The target was the HTH deoR-type domain-containing protein of Niabella ginsenosidivorans.

Target sequence: MQKFNFMIRHLFKEERRMIILDELKTKKRVVNKELADFLQVSCNTIRQDIKDLARVNRLTIVHGGALPIEPNSVR

Starting minibinder sequence: QKELEELIRQARILFKIMRYRLRAFRKYGKKPPGELAKAIKEFRRELPEFFGVEEEVEEVEEEVTDEELKQMAENQKLMVETMKELIKLLKAQ

Predicted starting complex, target first:
């Protein structure tokens, strides 16, 4: 849907990062390339967002993506 | 089915953005946008199954500048139109 894509390209940084965290909560992991495609930004932008979110302890960086900070191993 | 799941994903995300922007306008803006608040109410009414329980919205942690608020206000109409289009597409399923 073209209107959605145009709007998502014009999100502010905090809005984009909020979406990244929501996707992570829903999917239990995120992949940088999939986020970049969905959010219509470069992979470098996603990488920086993930780096900044990890710096404030909101997620854990893994190769090519991120995992939640909260343990999934709690039964 | 994949197309429906993508529409649902888009609608959920747009709703979250709309609520964030409404909170930003209320916290930092002088004129909260009535169309945005109305659109959020319409979305909750038309698609209650997506958001039956009030979801936690992340707090606005960084200050929103006057320029950012201006851009949000300028883009308000597009955001509302996009939401209405998503509702229409989802109801056509």
């Amino acid at each position: 849907m073209q209107k959605f894509n145009f709007m998502i390209r014009h999100l502010f940084k905090e809005e984009r990062r909020m979406i990244i965290l929501d996707e992570l909560k829903t999917k239990k992991r995120v992949v940088n390339k999939e986020l970049a495609d969905f959010l219509q930004v470069s992979c470098n932008t996603i990488r920086q967002d993930i780096k900044d979110l990890a710096r404030v302890n909101r997620l854990t960086i893994v190769h090519g993506g991120a995992l939640p900070i909260e343990p999934n191993s709690v039964r | 089915q994949k197309e429906l799941e993508e529409l649902i994903r888009q609608a959920r995300i747009l709703f979250k953005i709309m609520r964030y922007r409404l909170r930003a306008f209320r916290k930092y803006g002088k004129k909260p946008p009535g169309e945005l608040a109305k659109a959020i109410k319409e979305f909750r009414r038309e698609l209650p199954e997506f958001f039956g329980v009030e979801e936690e919205v992340e707090e606005v942690e960084e200050e929103v500048t006057d320029e950012e608020l201006k851009q949000m206000a300028e883009n308000q109409k597009l955001m509302v139109e996009t939401m209405k289009e998503l509702i229409k597409l989802l109801k056509a399923q």

All structures and binding outcomes described here came from computational prediction, and none was measured.

The first design combined I13M, E56S, E61Q and L78Y. Relative to the parent (the best design so far), these swaps were predicted to disfavor complex formation. On binder helix 1, Met13 met the same target residues as Ile13: Phe4, Ile19 and Phe38. On helix 3, Tyr78 kept the leucine's contact with target Phe6 but lost Lys3, while loop residues Ser56 and Gln61 made no lasting contact. A poorer fit at 13 or 78 was plausible, though neither was tested alone.

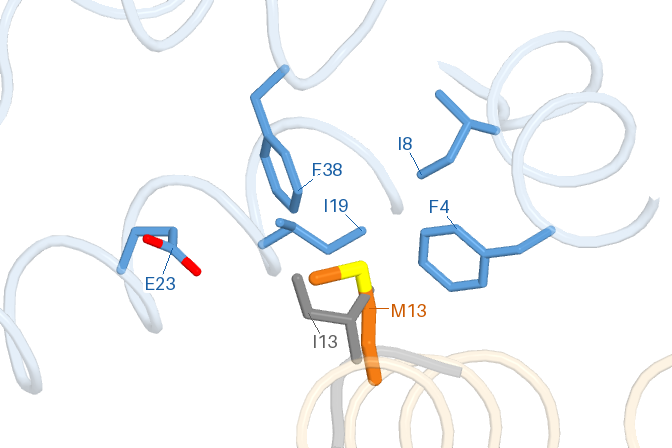
I13M near target Phe4, Ile19 and Phe38, with the old side chain gray, the new one orange and target residues blue. Throughout, dashed lines are the polar contacts of just the one model drawn; a bond that most other predictions lack is treated as absent in the text.

Versus the parent, the R9S/L14Q/R21Y/E61Q design was probably a far weaker binder. It could not be placed reliably on the target. In the parent's helix 1, Arg9 had formed a salt bridge with target Glu23, Leu14 had rested against Met7, and Arg21 had lain against Phe12 while pairing with Glu15. Removing these charges and a hydrophobic contact together likely explained the result.

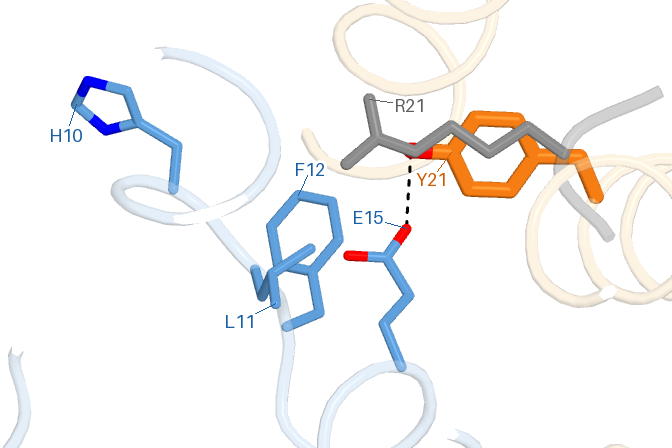
R21Y with target Leu11, Phe12 and Glu15.

With E58Q and E68F, predicted binding got worse. Gln58 in the binder's loop still touched target Met18, and Phe68 on helix 3 touched Phe12 as the glutamate had. Elsewhere, binder Glu62 gained a salt bridge to target Lys13, and binder Leu7 picked up target Met1 as Glu85 lost it. These contacts offered no clear explanation.

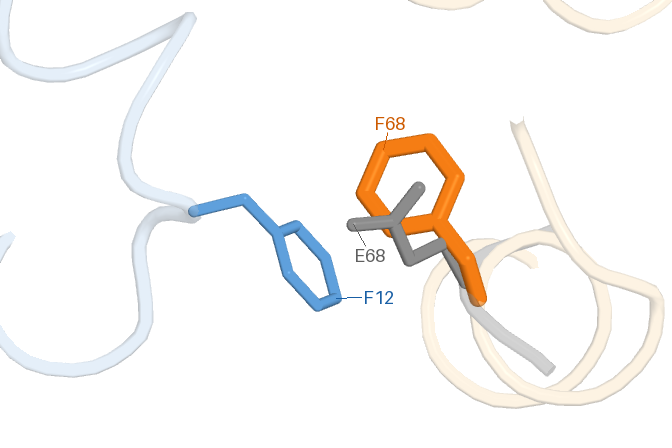
E68F beside target Phe12.

R9L with R21K seemed to strongly disfavor complex formation relative to the parent. No dependable bound arrangement emerged. Leucine at binder position 9 could not pair with target Glu23. Lysine kept the charge at 21, but lacks the flat guanidinium group that lets arginine lie against an aromatic ring while hydrogen bonding to a carboxylate, as may have mattered at target Phe12 and Glu15.

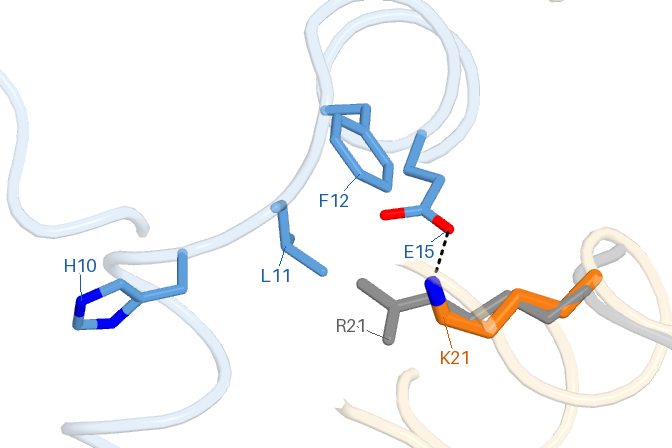
R21K with target Leu11, Phe12 and Glu15.

The R21S/M72F design was probably much the weaker binder versus the parent. Its position on the target was again uncertain. Binder Arg21 and Met72, on helices 1 and 3, had both contacted target Phe12. Shortening one and making the other bulkier and more rigid may have spoiled the space around that ring, and serine could not replace the salt bridge to Glu15.

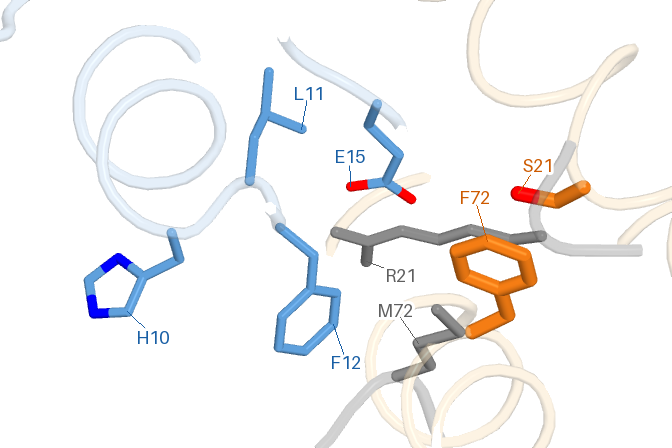
R21S and M72F around target Phe12 and Glu15.

For I13L with Y20N, modelled binding got worse. Binder Leu13 kept the isoleucine's partners and also reached target Ile8. Further along helix 1, Asn20 retained target Met18 but lost the tyrosine's contact with Glu15, and binder Ile17 came away from Ile19. The short asparagine may have covered this surface too poorly, and the extra contact at 13 brought no net gain.

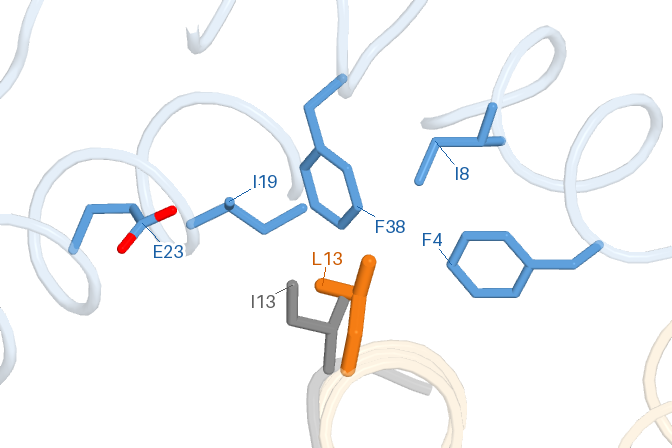
I13L among target Phe4, Ile8, Ile19 and Phe38.

Relative to the parent, R9N and Q10L were predicted to disfavor complex formation. Binder Asn9 made a hydrogen bond to target Glu23 in place of the salt bridge and no longer reached Phe38. Leu10 extended the glutamine's contact with target Phe4 to Met1 and Phe38, while binder Thr82 lost Lys3 and Glu85 lost Met1. The added hydrophobic contact apparently did not make up for these losses.

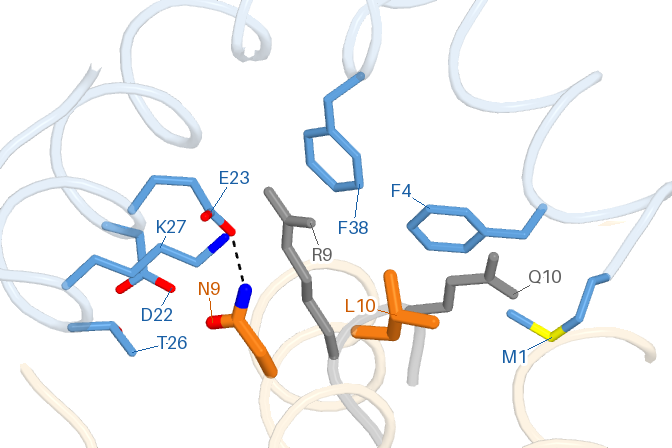
R9N and Q10L with target Met1, Phe4, Glu23 and Phe38.

Versus the parent, the E68N/L86I design was probably about as good a binder. On helix 3, Asn68 still touched target Phe12 and Ile86 still touched Met1, although binder Leu14 lost Met7. Both positions seemed to tolerate a modest change, but the starting design remained the parent.

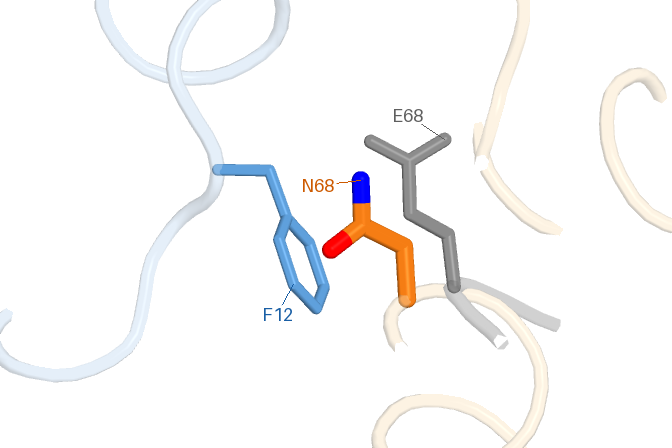
E68N beside target Phe12.

With I13V and R21G, computed binding got worse. The smaller binder Val13 kept target Ile19 and Phe38 but not Phe4, and Gly21 gave up both Phe12 and Glu15. Binder Glu55 also came near the like-charged target Asp22. Losing the arginine was a likely cost, and glycine tends to destabilize helices. A complex was still modelled, so Arg21 was not strictly required for docking.

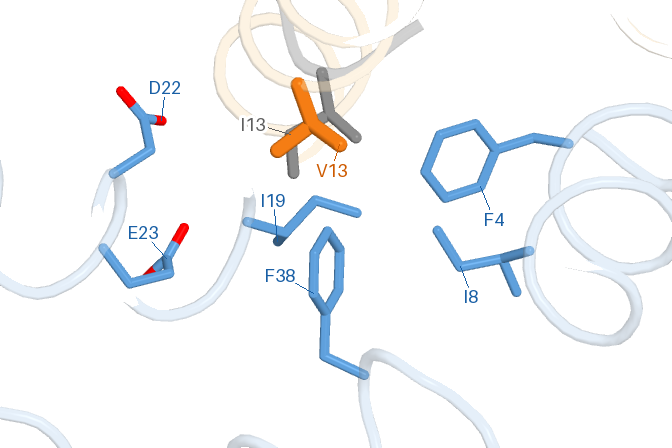
I13V near target Phe4, Ile19 and Phe38.

K16L with Y20R seemed to favor complex formation relative to the parent. On binder helix 1, Arg20 kept the tyrosine's contacts with target Glu15 and Met18 and added a salt bridge to Glu15. Leu16 stayed against Asp22, though it lost Met18 in this model. Binder Arg9 also gained a salt bridge to target Glu34, and Glu6 reached Phe38. A long, positive side chain plausibly suited the acidic surface facing position 20, although Leu16 may have contributed. This design became the parent.

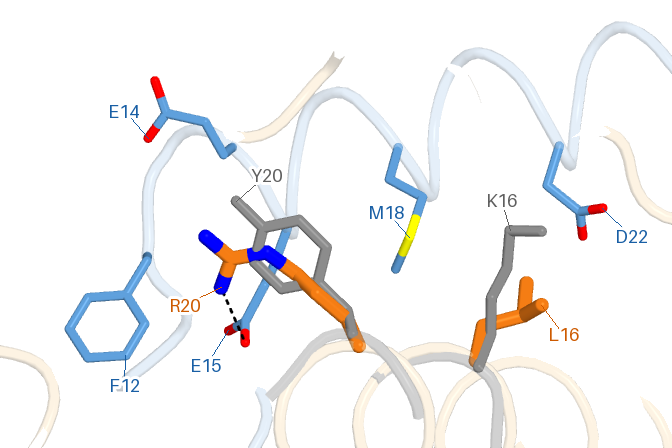
Y20R and K16L with target Glu15, Met18 and Asp22.

The R21L/E42Q design was probably a far weaker binder than the new parent. It yielded no trustworthy complex. Glu42 on binder helix 2 had made no persistent target contact, which pointed to position 21 as the likelier cause. Leucine could offer target Phe12 a hydrophobic surface but had no charge for Glu15, and the neighboring binder Arg20 evidently did not compensate.

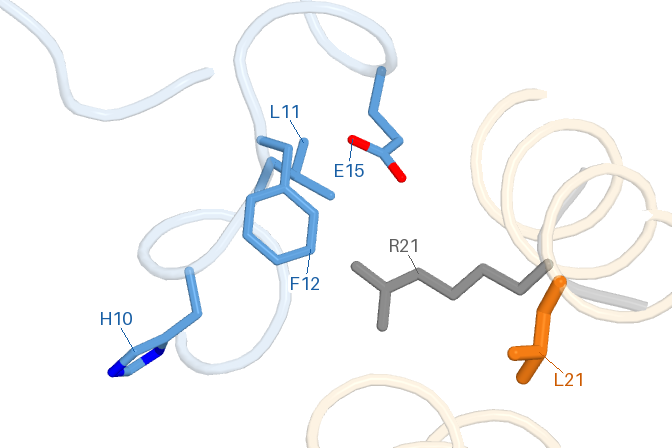
R21L with target Leu11, Phe12 and Glu15.

When E58I and M83Q were introduced, predicted binding got better. Binder Glu58 had formed a salt bridge with the target's Arg58, whereas Ile58 only grazed that residue and target Leu21. Position 83 on helix 3 had no stable target contact before or after. The contacts did not explain the gain, but they suggested that this loop salt bridge was dispensable. Both swaps were carried forward.

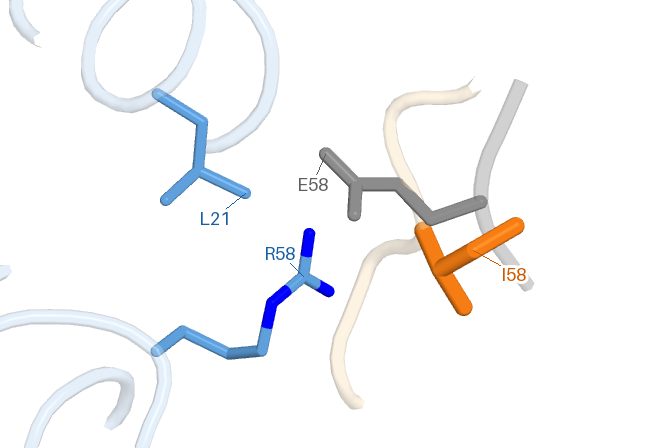
E58I near target Leu21 and Arg58.

Relative to that parent, R12K and I58V were predicted to disfavor complex formation. On binder helix 1, Lys12 kept the arginine's salt bridge to target Asp22 and added a hydrogen bond to Thr26. Val58 settled against target Met18 and Leu21, while binder Glu6 lost Phe38. The swapped residues looked no less engaged, so the reason for the decline was unclear.

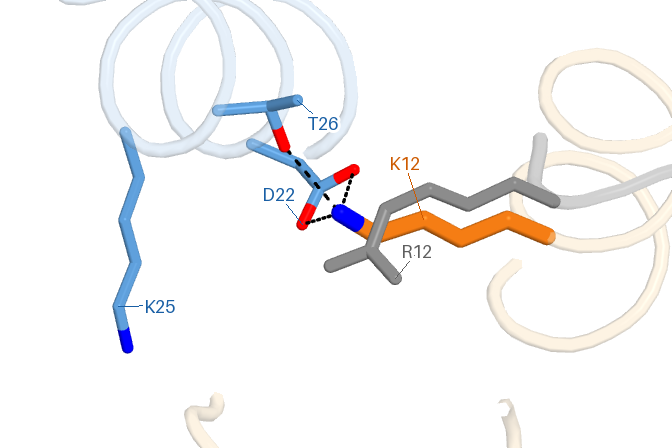
R12K with target Asp22, Lys25 and Thr26.

Versus the parent, the R12K/R20K/E63S/E85D design was probably the weaker binder. Binder Lys12 behaved as before. Lys20 touched target Glu14, Glu15 and Met18 but lacked the arginine's salt bridge to Glu15. Asp85 on helix 3 kept target Met1 and gained a salt bridge to Lys3, and loop position 63 stayed out of contact. The result fitted a preference for arginine at 20, but the recurring R12K could also have been responsible.

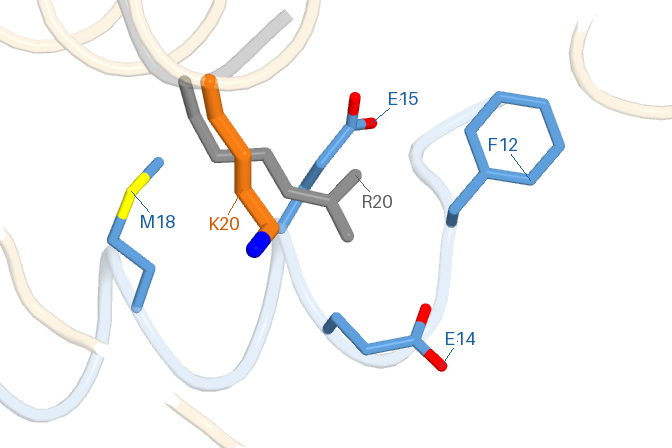
R20K with target Glu14, Glu15 and Met18.

For I13A, N75Q, E81D and T82I together, modelled binding got better. On binder helix 3, Ile82 kept target Lys3 and Phe4 and exchanged Met1 for Met7. Asp81 formed a salt bridge with Lys3, which the glutamate had only brushed, and position 75 stayed at the fringe of His10. On helix 1, Ala13 retained only target Phe38. A hydrophobic residue at 82 and the new charge pair may have outweighed that loss, or the small alanine may have let the helices seat better. All four swaps passed into the new parent.

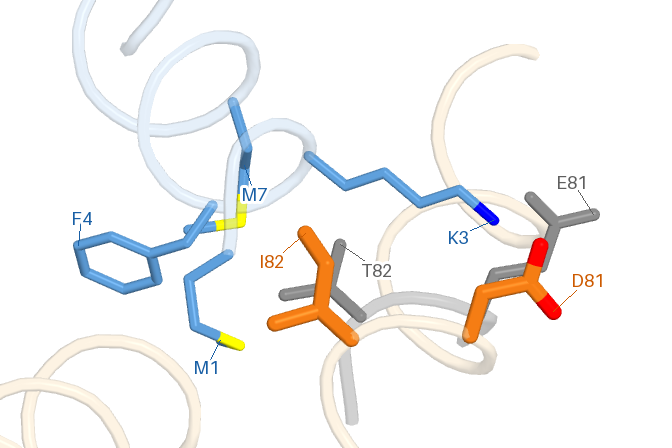
T82I and E81D with target Lys3, Phe4 and Met7.

L16F with I82Y seemed to strongly disfavor complex formation relative to this parent. Binder Phe16 kept target Asp22 but lost Met18, which Leu16 had contacted in the parent. Tyr82 had the same partners as the isoleucine, yet nearby binder Asp81 lost its salt bridge to Lys3 and Leu78 lost Met7. Binder Ala13 also shifted from Phe38 to Ile19. These rearrangements suggested that one or both rings were too bulky.

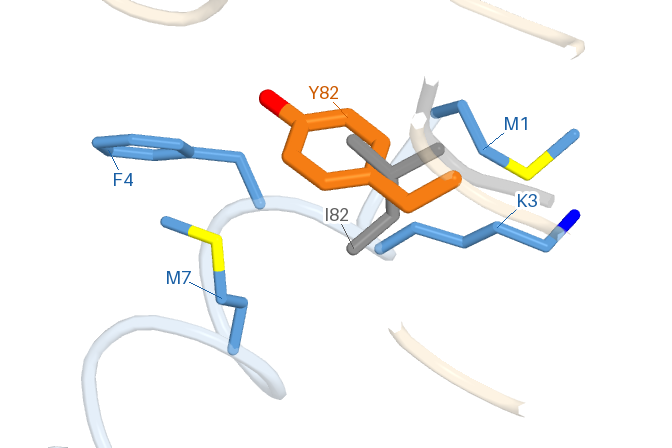
I82Y with target Lys3, Phe4 and Met7.

The A13I/M72V design was probably a weaker binder than the parent. Binder Ile13 regained target Phe4 and Ile19, and Val72 still touched Phe12. However, binder Arg21 lost its contact with Phe12, and Arg9 lay less closely against Glu23. The larger residue at 13 may have displaced helix 1, or the shorter one at 72 may have loosened the fit around Phe12.

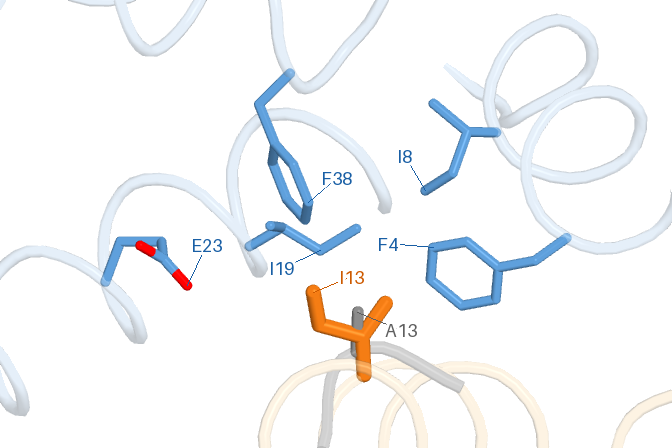
A13I near target Phe4, Ile19 and Phe38.

The best design overall carried I13A, K16L, Y20R, E58I, N75Q, E81D, T82I and M83Q. It was predicted to bind far better than the starting design, with a confidently modelled interface.

Final sequence: QKELEELIRQARALFLIMRRRLRAFRKYGKKPPGELAKAIKEFRRELPEFFGVEEEVIEVEEEVTDEELKQMAEQQKLMVDIQKELIKLLKAQ

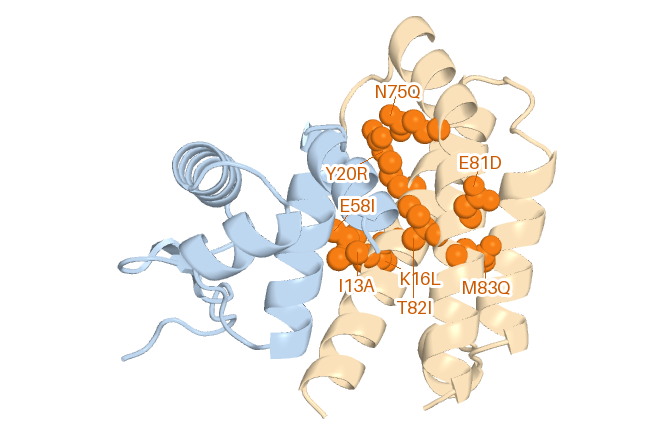
The whole final complex, with the target pale blue, the binder pale orange and side chains that differ from the start as orange spheres.

Taken together, the predictions favored arginines along binder helix 1 facing the target's acidic residues: Arg9 at Glu23, Arg12 at Asp22, and Arg20 and Arg21 at Glu15. Every design that replaced one fared worse, even with lysine, although other swaps were always present. The evidence was strongest for Arg21, which also joined binder Glu68, Gln71 and Met72 around target Phe12.

For the target's hydrophobic surface, the predictions favored aliphatic side chains of moderate size. Binder Leu14, Leu78, Met79 and Ile82 covered target Met7, with Ile82 also meeting Phe4. Binder Ile17 lay against Leu11 and Ile19, and Leu16 and Ile58 against Met18. Alanine sufficed at 13 opposite Phe38, and Asp81 supplied a negative charge for target Lys3. The changes to avoid, on these predictions, were removing the helix 1 arginines and adding aromatic bulk at binder positions 16, 68, 72, 78 or 82, each of which appeared only in poorer designs, always alongside other swaps.